Interviewer: The target is the HutD protein from Mesorhizobium, possibly just one domain of it: MRIIRAAEHRVVPWKNGGGLTREVLVEPDPADPAQFLWRVSIATVAEAGPFSRFPGIDRSIAVLDGAGMRLDVDGEMVTLLKGDPPFRFTGEAEVRSELLDGATTDLNAMTRRGRFRHRMERVRCEELTVPTGAAETNILLFTGPVTVAGMPLDRFDALVGLGRVEKIRIRAEKPSDMLVIAIEQMGD

The starting design is a minibinder of 64 residues: DEIEELLEIFFEIFKKASGLDDKEAREVFKEFYEEFKKAAGKGGTEEEFRELFRTFLFRFLYSQ

The two are predicted to dock like this:
């Protein structure tokens, strides 16, 4: 088990000035620096606007904070609020966002189709068994303060587990949830 | 000299990925060049330089 503190996030302000991305964890593509095999990130969206296209990428998004957003995904309207289940879409989709009321912070998971796949779910903070496989990466992102096996973690800190792990005891002083992202390498 | 070679590699990748012509690409790349010089003056590793470049590249290429 590995801890990634929110303070360790690499912050990437967008060129258009409409927001920023905090990279939680990324698996770069060693053959192409402009690409990645998978990416987990937190975006703070300050202005309405289009999403970037990511050809060959499967995506999931969940609102972490703020009033939420309304997405136009290839002409279909989707409203995403804090607490809603993650929404899955493709990187090829034409997406534009509108903010419901002020800036919104969201969690993103992206995997290169055919190489990796992912699942994202929102779960209540409680005792958790981390799913394991030889190529599976599990990321638990916390939305509030928790104690994990006696260690204090704060909002947007993450636990990363590789392979088989035992049950993990998570204790929250106030009710909170976490986002669990399972990333699996696709093999034959 | 090895640092300069790495910069040339980064510039070519950026130019290809951005689709900018040589003149425009050089103008935009100056921003990265200044950050790179600062990091190199502090004795950074090649891995740190690659991460710095990826951050620059993603800022230019991507929003959400």
């Amino acid at each position: 088990m590995r801890i990634i503190r929110a303070a360790e996030h690499r912050v990437v302000p967008w060129k258009n000035g409409g927001g920023l991305t905090r990279e939680v964890l990324v698996e770069p593509d060693p053959a192409d620096p402009a690409q990645f095999l998978w990416r987990v990130s937190i975006a703070t969206v300050a202005e309405a606007g289009p999403f970037s296209r990511f050809p060959g990428i499967d995506r999931s998004i969940a609102v972490l904070d703020g009033a939420g957003m309304r997405l136009d995904v290839d002409g279909e309207m989707v409203t995403l609020l804090k607490g809603d289940p993650p929404f899955r879409f493709t990187g090829e989709a034409e997406v534009r966002s509108e903010l419901l009321d002020g800036a919104t912070t969201d969690l993103n998971a992206m995997t290169r189709r055919g190489r990796f796949r992912h699942r994202m779910e929102r779960v209540r903070c409680e005792e958790l068994t981390v799913p394991t496989g030889a190529a599976e990466t599990n990321i638990l992102l916390f939305t509030g303060p928790v104690t994990v096996a006696g260690m204090p973690l704060d909002r947007f800190d993450a636990l990363v587990g590789l392979g088989r792990v035992e049950k993990i005891r998570i204790r929250a002083e106030k009710p909170s949830d976490m986002l669990v992202i399972a990333i699996e390498q696709m093999g034959d | 000299d090895e640092i300069e070679e790495l910069l040339e590699i980064f510039f070519e990748i950026f130019k290809k990925a951005s689709g900018l012509d040589d003149k425009e690409a050089r103008e935009v790349f100056k921003e990265f060049y200044e950050e790179f010089k600062k990091a190199a003056g502090k004795g950074g590793t090649e891995e740190e330089f690659r991460e710095l470049f990826r951050t620059f590249l993603f800022r230019f290429l991507y929003s959400q």

Where do the two meet?

Designer: The binder's third helix lies against target strands bearing Arg10, Glu23 and Arg39, and its first helix touches the target loop around Pro33. Its tail, residues 62 to 64, reaches the target's Trp14, Phe51, Ser52 and Asp106. All structures and binding effects here are computed, not measured, and may be mistaken. Each step mutates the binder and is compared with the reference, the best design so far.

Interviewer: What happens with Thr55 to Ser, in the third helix?

Designer: It is predicted to be neutral, so the starting design remains the reference. Thr55 hydrogen-bonds to the target's Arg10 and rests against it, while serine only grazes Arg10 and Val12. That hydrogen bond appears to be dispensable.

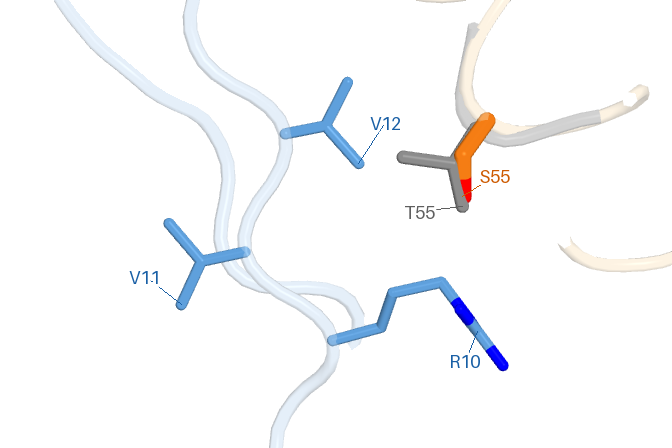
Thr55 to Ser near the target's Arg10 and Val12, with the old side chain gray, the new one orange and target residues blue. Each close-up shows one of several predicted models, with close polar atoms joined by dashes; the text counts only contacts that most of the models share.

Interviewer: And Ile13 to Ser, in the first helix?

Designer: Predicted affinity increases sharply, and this becomes the reference. Isoleucine simply rests on the target's Pro33. Serine keeps that contact and adds a hydrogen bond to the target's Asp32. The binder's Ile9, Phe10 and Phe53 now meet Pro33 too, although Thr55 no longer leans on Arg10. A smaller, polar side chain probably lets this loop settle closer.

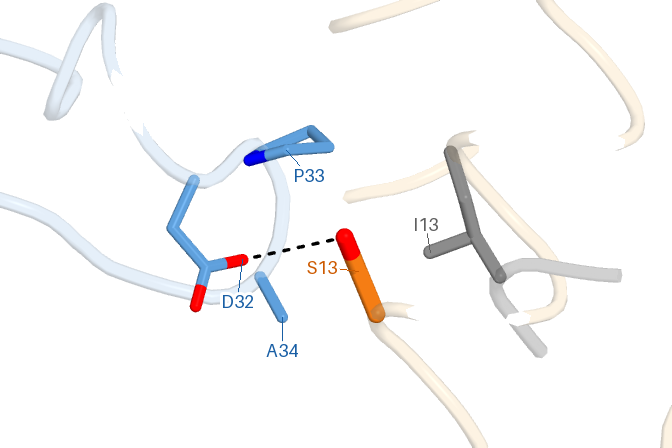
Ile13 to Ser beside the target's Asp32, Pro33 and Ala34.

Interviewer: What about Gln64 to Phe, at the tip of the tail?

Designer: The mutant is much less likely to bind, by the model, and is dropped. Gln64 sits against the target's Trp14 and Phe51, pairs its backbone with Ser52, and hydrogen-bonds to Asp106 and Asn108. With phenylalanine, the model cannot place the binder reliably, so there are no new contacts to read. Presumably a bulky ring with no hydrogen-bonding groups is ill suited to this partly polar pocket.

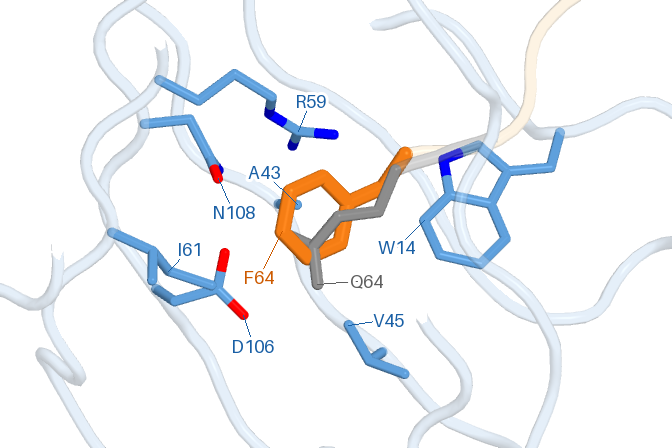
Gln64 to Phe among target residues including Trp14, Asp106 and Asn108.

Interviewer: Suppose Phe60 to His, late in the third helix, comes with Ser63 to Met in the tail.

Designer: The pair is expected to help, and both enter the reference. Histidine lies against the target's Lys15, as phenylalanine does. Methionine gives up serine's side-chain hydrogen bond to the target's Ser52, keeps the backbone one, and spreads from Trp14 to Asn16. The binder's Phe58 also picks up the target's Thr21. Broader packing may explain the gain, but neither mutation can be credited separately.

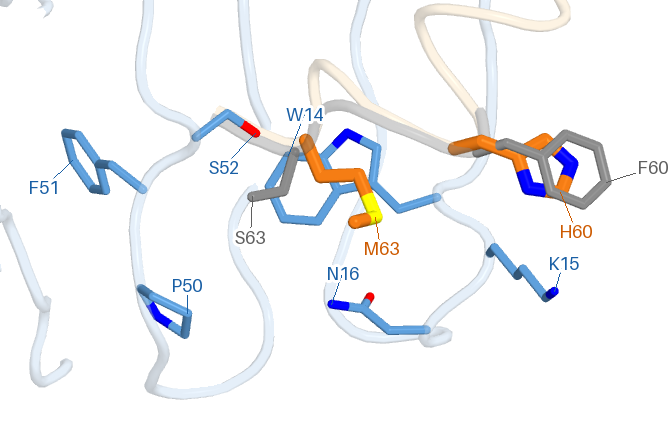
Phe60 to His and Ser63 to Met, with the target's Trp14, Lys15, Asn16 and Ser52.

Interviewer: How does Phe53 to Ala, in the third helix, fare together with Met63 to Asn?

Designer: Predicted affinity decreases steeply, and neither is kept. Phe53 covers the target's Pro33 and Ala34, whereas alanine scarcely reaches Pro33, and the binder's Ser13 loses contacts with that loop. Asn63 retains methionine's partners and adds hydrogen bonds to the target's Asn16. The missing ring is a plausible cause, though the paired mutations leave that open.

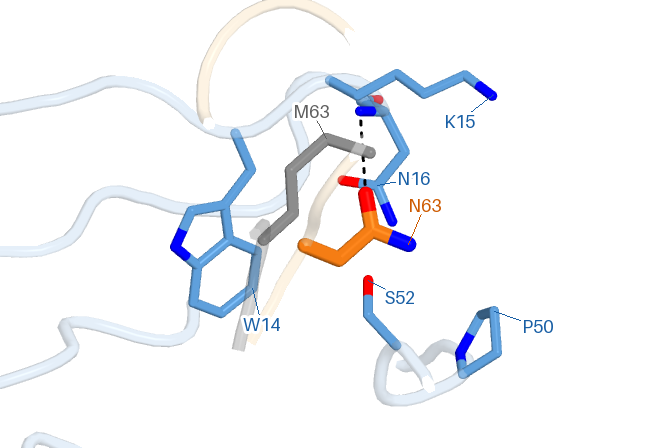
The Met63 to Asn mutation near the target's Trp14, Asn16 and Ser52.

Interviewer: What does Lys37 to Met do in the second helix?

Designer: Predicted affinity is essentially unchanged, and the reference stands. Neither side chain makes lasting contact with the target, which fits the lack of effect.

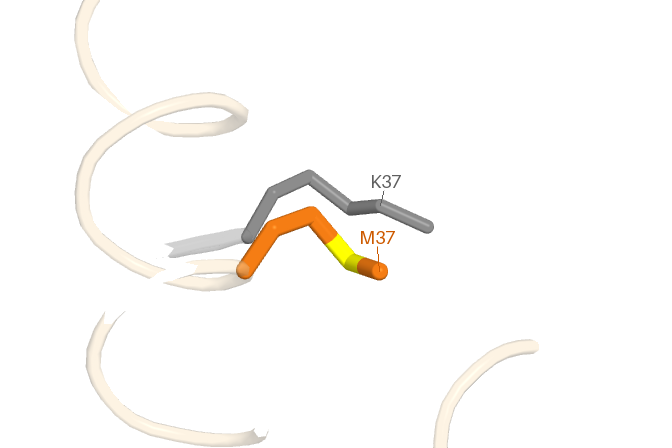
Lys37 to Met, with no target residue near enough to be drawn.

Interviewer: And Leu61 to Gln, at the end of the third helix?

Designer: That is expected to be a far weaker binder, so leucine stays. Leu61 hydrogen-bonds through its backbone to the target's Ser52. Glutamine loses that bond and lies against the target's Phe54, while the binder's Tyr62 loses its hydrogen bond to the Ala34 backbone. A new salt bridge from the binder's Glu31 to the target's Lys15 does not rescue it. I infer that a nonpolar side chain here helps position the tail.

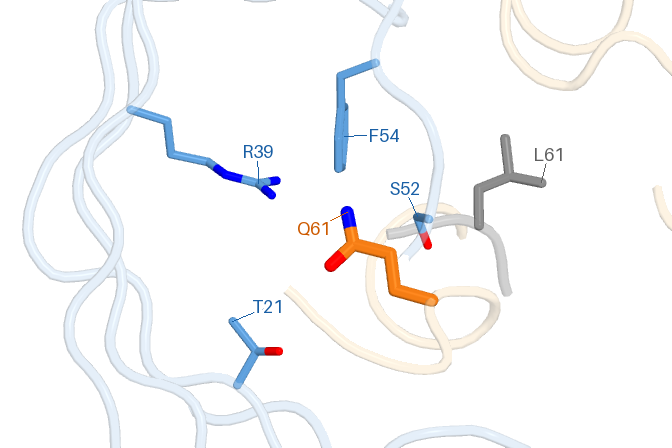
Leu61 to Gln with the target's Thr21, Arg39, Ser52 and Phe54.

Interviewer: What about Leu57 to Arg, a turn earlier?

Designer: It is predicted to be strongly deleterious and is set aside. Leu57 sits on the target's Ala34, and the arginine variant has no dependable modelled position on the target. A long, charged side chain probably cannot replace that snug nonpolar contact.

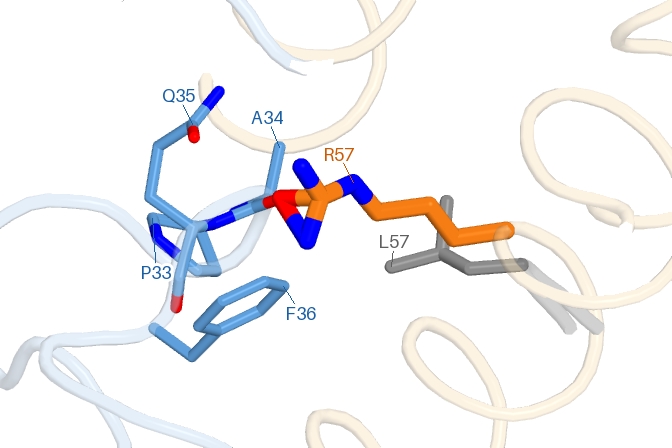
Leu57 to Arg beside the target loop from Pro33 to Phe36.

Interviewer: Take Phe14 to Met, in the first helix, along with Gln64 to Glu.

Designer: Together they are expected to hurt badly, and the reference holds. The binder's Phe14 has no persistent target contact, and methionine just brushes Ala34. Glu64 abandons the target's Trp14, Phe51, Ser52 and Asp106 for Thr21, Asn108 and Met110, with a salt bridge to Arg39 and a hydrogen bond to Ser41. Repulsion from Asp106 may displace the tail, but the mutation at 14 could also disturb the binder's own packing.

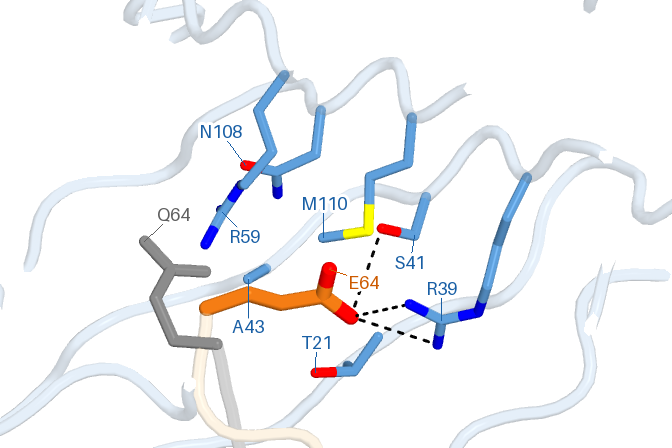
The Gln64 to Glu mutation with target residues including Thr21, Arg39, Ser41 and Asn108.

Interviewer: How about Phe53 to Trp?

Designer: By the model, this design is far less likely to bind, so Phe53 remains. Tryptophan still covers the target's Pro33 and Ala34 and even hydrogen-bonds to the Pro33 backbone. However, the binder's Ile9, Arg54 and Thr55 lose their packing against the target's Pro33, Val26 and Val12, respectively. The larger ring may shift the helices. Taken with the alanine variant, this suggests a spot sized for phenylalanine.

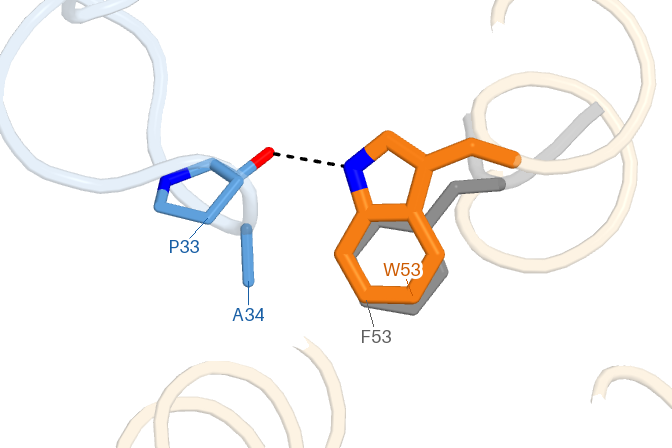
Phe53 to Trp against the target's Pro33 and Ala34.

Interviewer: And the binder's Arg59 to Leu, in the third helix?

Designer: Predicted affinity decreases, and the mutation is not kept. Both residues form a backbone hydrogen bond with the target's Lys15, but only arginine also packs against it. The binder's Phe58 loses Thr21, and Tyr62 loses its bond to Ala34. Arginine's long side chain seems useful here, despite the like charge nearby.

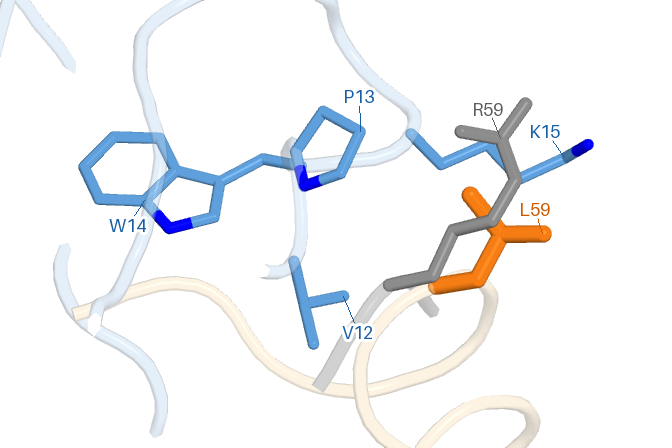
The binder's Arg59 to Leu alongside the target stretch from Val12 to Lys15.

Interviewer: What of its neighbor, Phe58 to Met?

Designer: This is expected to be a stronger binder, and it becomes the reference. Phenylalanine contacts the target's Val12, Thr21, Glu23 and Arg39. Methionine trades Arg39 for Arg10 and keeps the rest. A flexible chain may follow this strand surface better than a rigid ring, though the contacts alone hardly explain the gain.

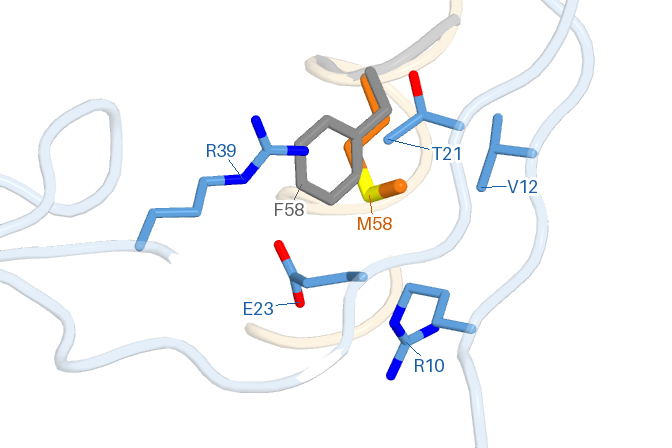
Phe58 to Met over the target's Arg10, Val12, Thr21, Glu23 and Arg39.

Interviewer: What happens with Gln64 to Asn?

Designer: It is predicted to make little difference, so glutamine stays. Asparagine preserves the contacts with the target's Trp14, Phe51, Ser52 and Asp106. It also touches Ala43 and hydrogen-bonds to the target's Asn108 and Arg59, without evident benefit. Set beside phenylalanine and glutamate, this suggests that the pocket favors an uncharged amide of either length.

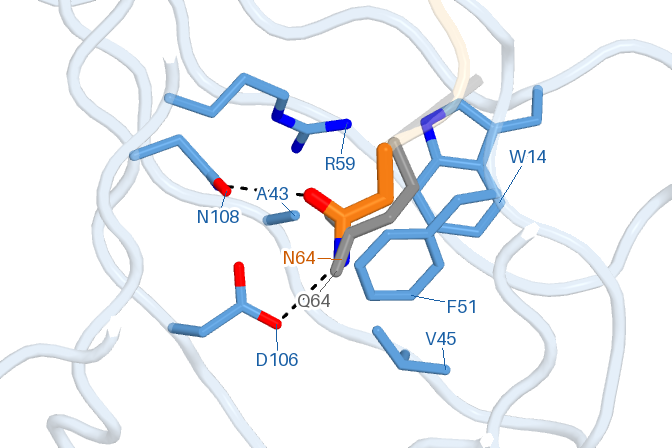
Gln64 to Asn among target residues including Trp14, Phe51, Asp106 and Asn108.

Interviewer: And Phe10 to Val, in the first helix?

Designer: The mutation is expected to hurt, and it is discarded. Both side chains touch the target's Pro33, and the binder's Tyr62 gains contact with the target's Arg39, so the contacts don't account for the loss. Valine may cover the proline less fully or support the helix less well.

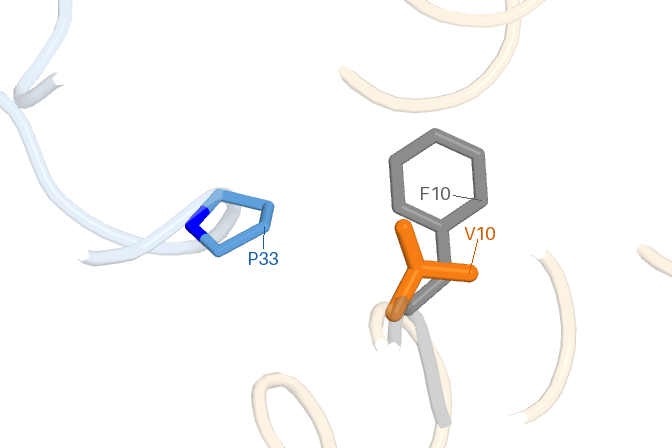
Phe10 to Val next to the target's Pro33.

Interviewer: What does Leu61 to Met do?

Designer: Predicted affinity stays about level, and the reference keeps leucine. Methionine maintains the backbone hydrogen bond to the target's Ser52, which glutamine loses. That fits a preference for a nonpolar side chain, with some freedom in shape.

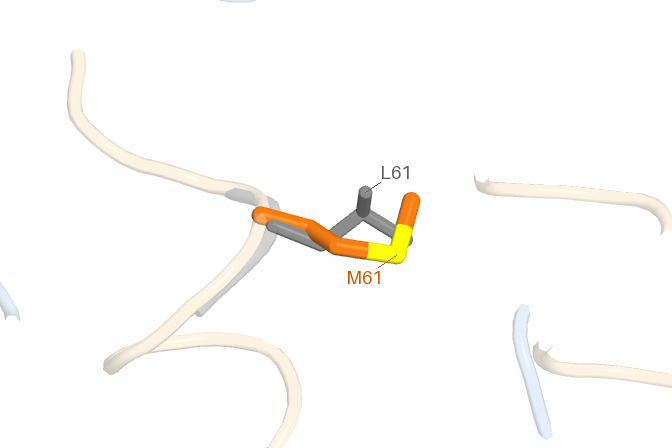
Leu61 to Met, shown without target residues because none is close enough to be drawn.

Interviewer: How about Phe14 to Ile with Leu57 to Asn?

Designer: The combination is predicted to be highly deleterious, and neither is adopted. The slight contact between the binder's Phe14 and the target's Ala34 disappears, and Asn57 hardly reaches Ala34, where leucine packs. The binder's Ser13, Glu51 and Arg54 lose packing contacts too. A polar residue at 57 may be the problem, as with arginine, but the mutation at 14 could share the blame.

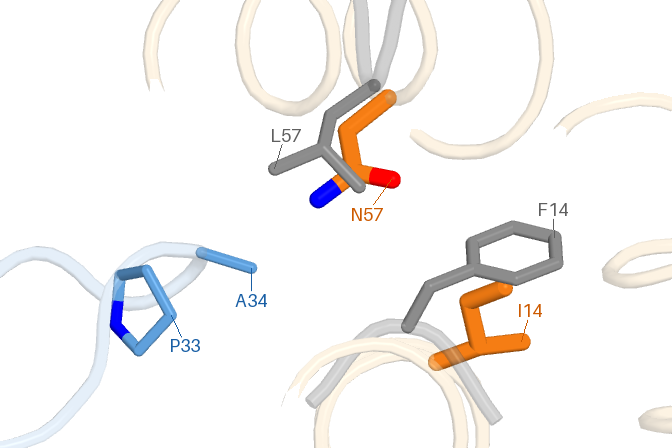
Phe14 to Ile and Leu57 to Asn near the target's Pro33 and Ala34.

Interviewer: Which design comes out best overall?

Designer: The one carrying Ile13 to Ser, Phe58 to Met, Phe60 to His and Ser63 to Met. It is expected to be a much stronger binder than the start, and its interface is modelled with confidence: DEIEELLEIFFESFKKASGLDDKEAREVFKEFYEEFKKAAGKGGTEEEFRELFRTFLMRHLYMQ

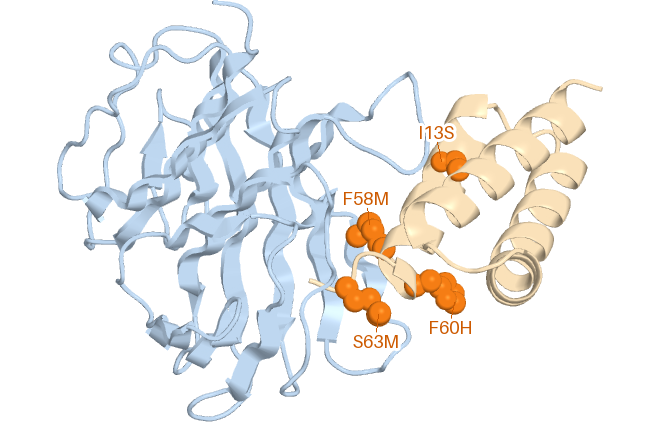
The final complex, with the target pale blue, the binder pale orange and the side chains that differ from the start as orange spheres.

Interviewer: So what does this target want from a binder?

Designer: At the target's Asp32 to Ala34 loop, the predictions favor a small hydrogen-bonding serine at binder position 13, surrounded by nonpolar Phe10, Phe53 and Leu57. Over the target's strands they favor methionine at 58, and beside its Lys15, arginine at 59. The tail does best with leucine or methionine at 61 and an uncharged amide at 64 facing the target's Asp106. His60 and Met63 are favored as a pair, while positions 37 and 55 tolerate the mutations tried.

The predictions argue against a smaller residue at 10, a resized ring at 53, polar side chains at 57 or 61, and an aromatic or acidic residue at 64, though some of that evidence comes from paired mutations. Nor do they reward new hydrogen bonds or salt bridges that come at the cost of the packing around Pro33 or the tail's hold on the target's Ser52.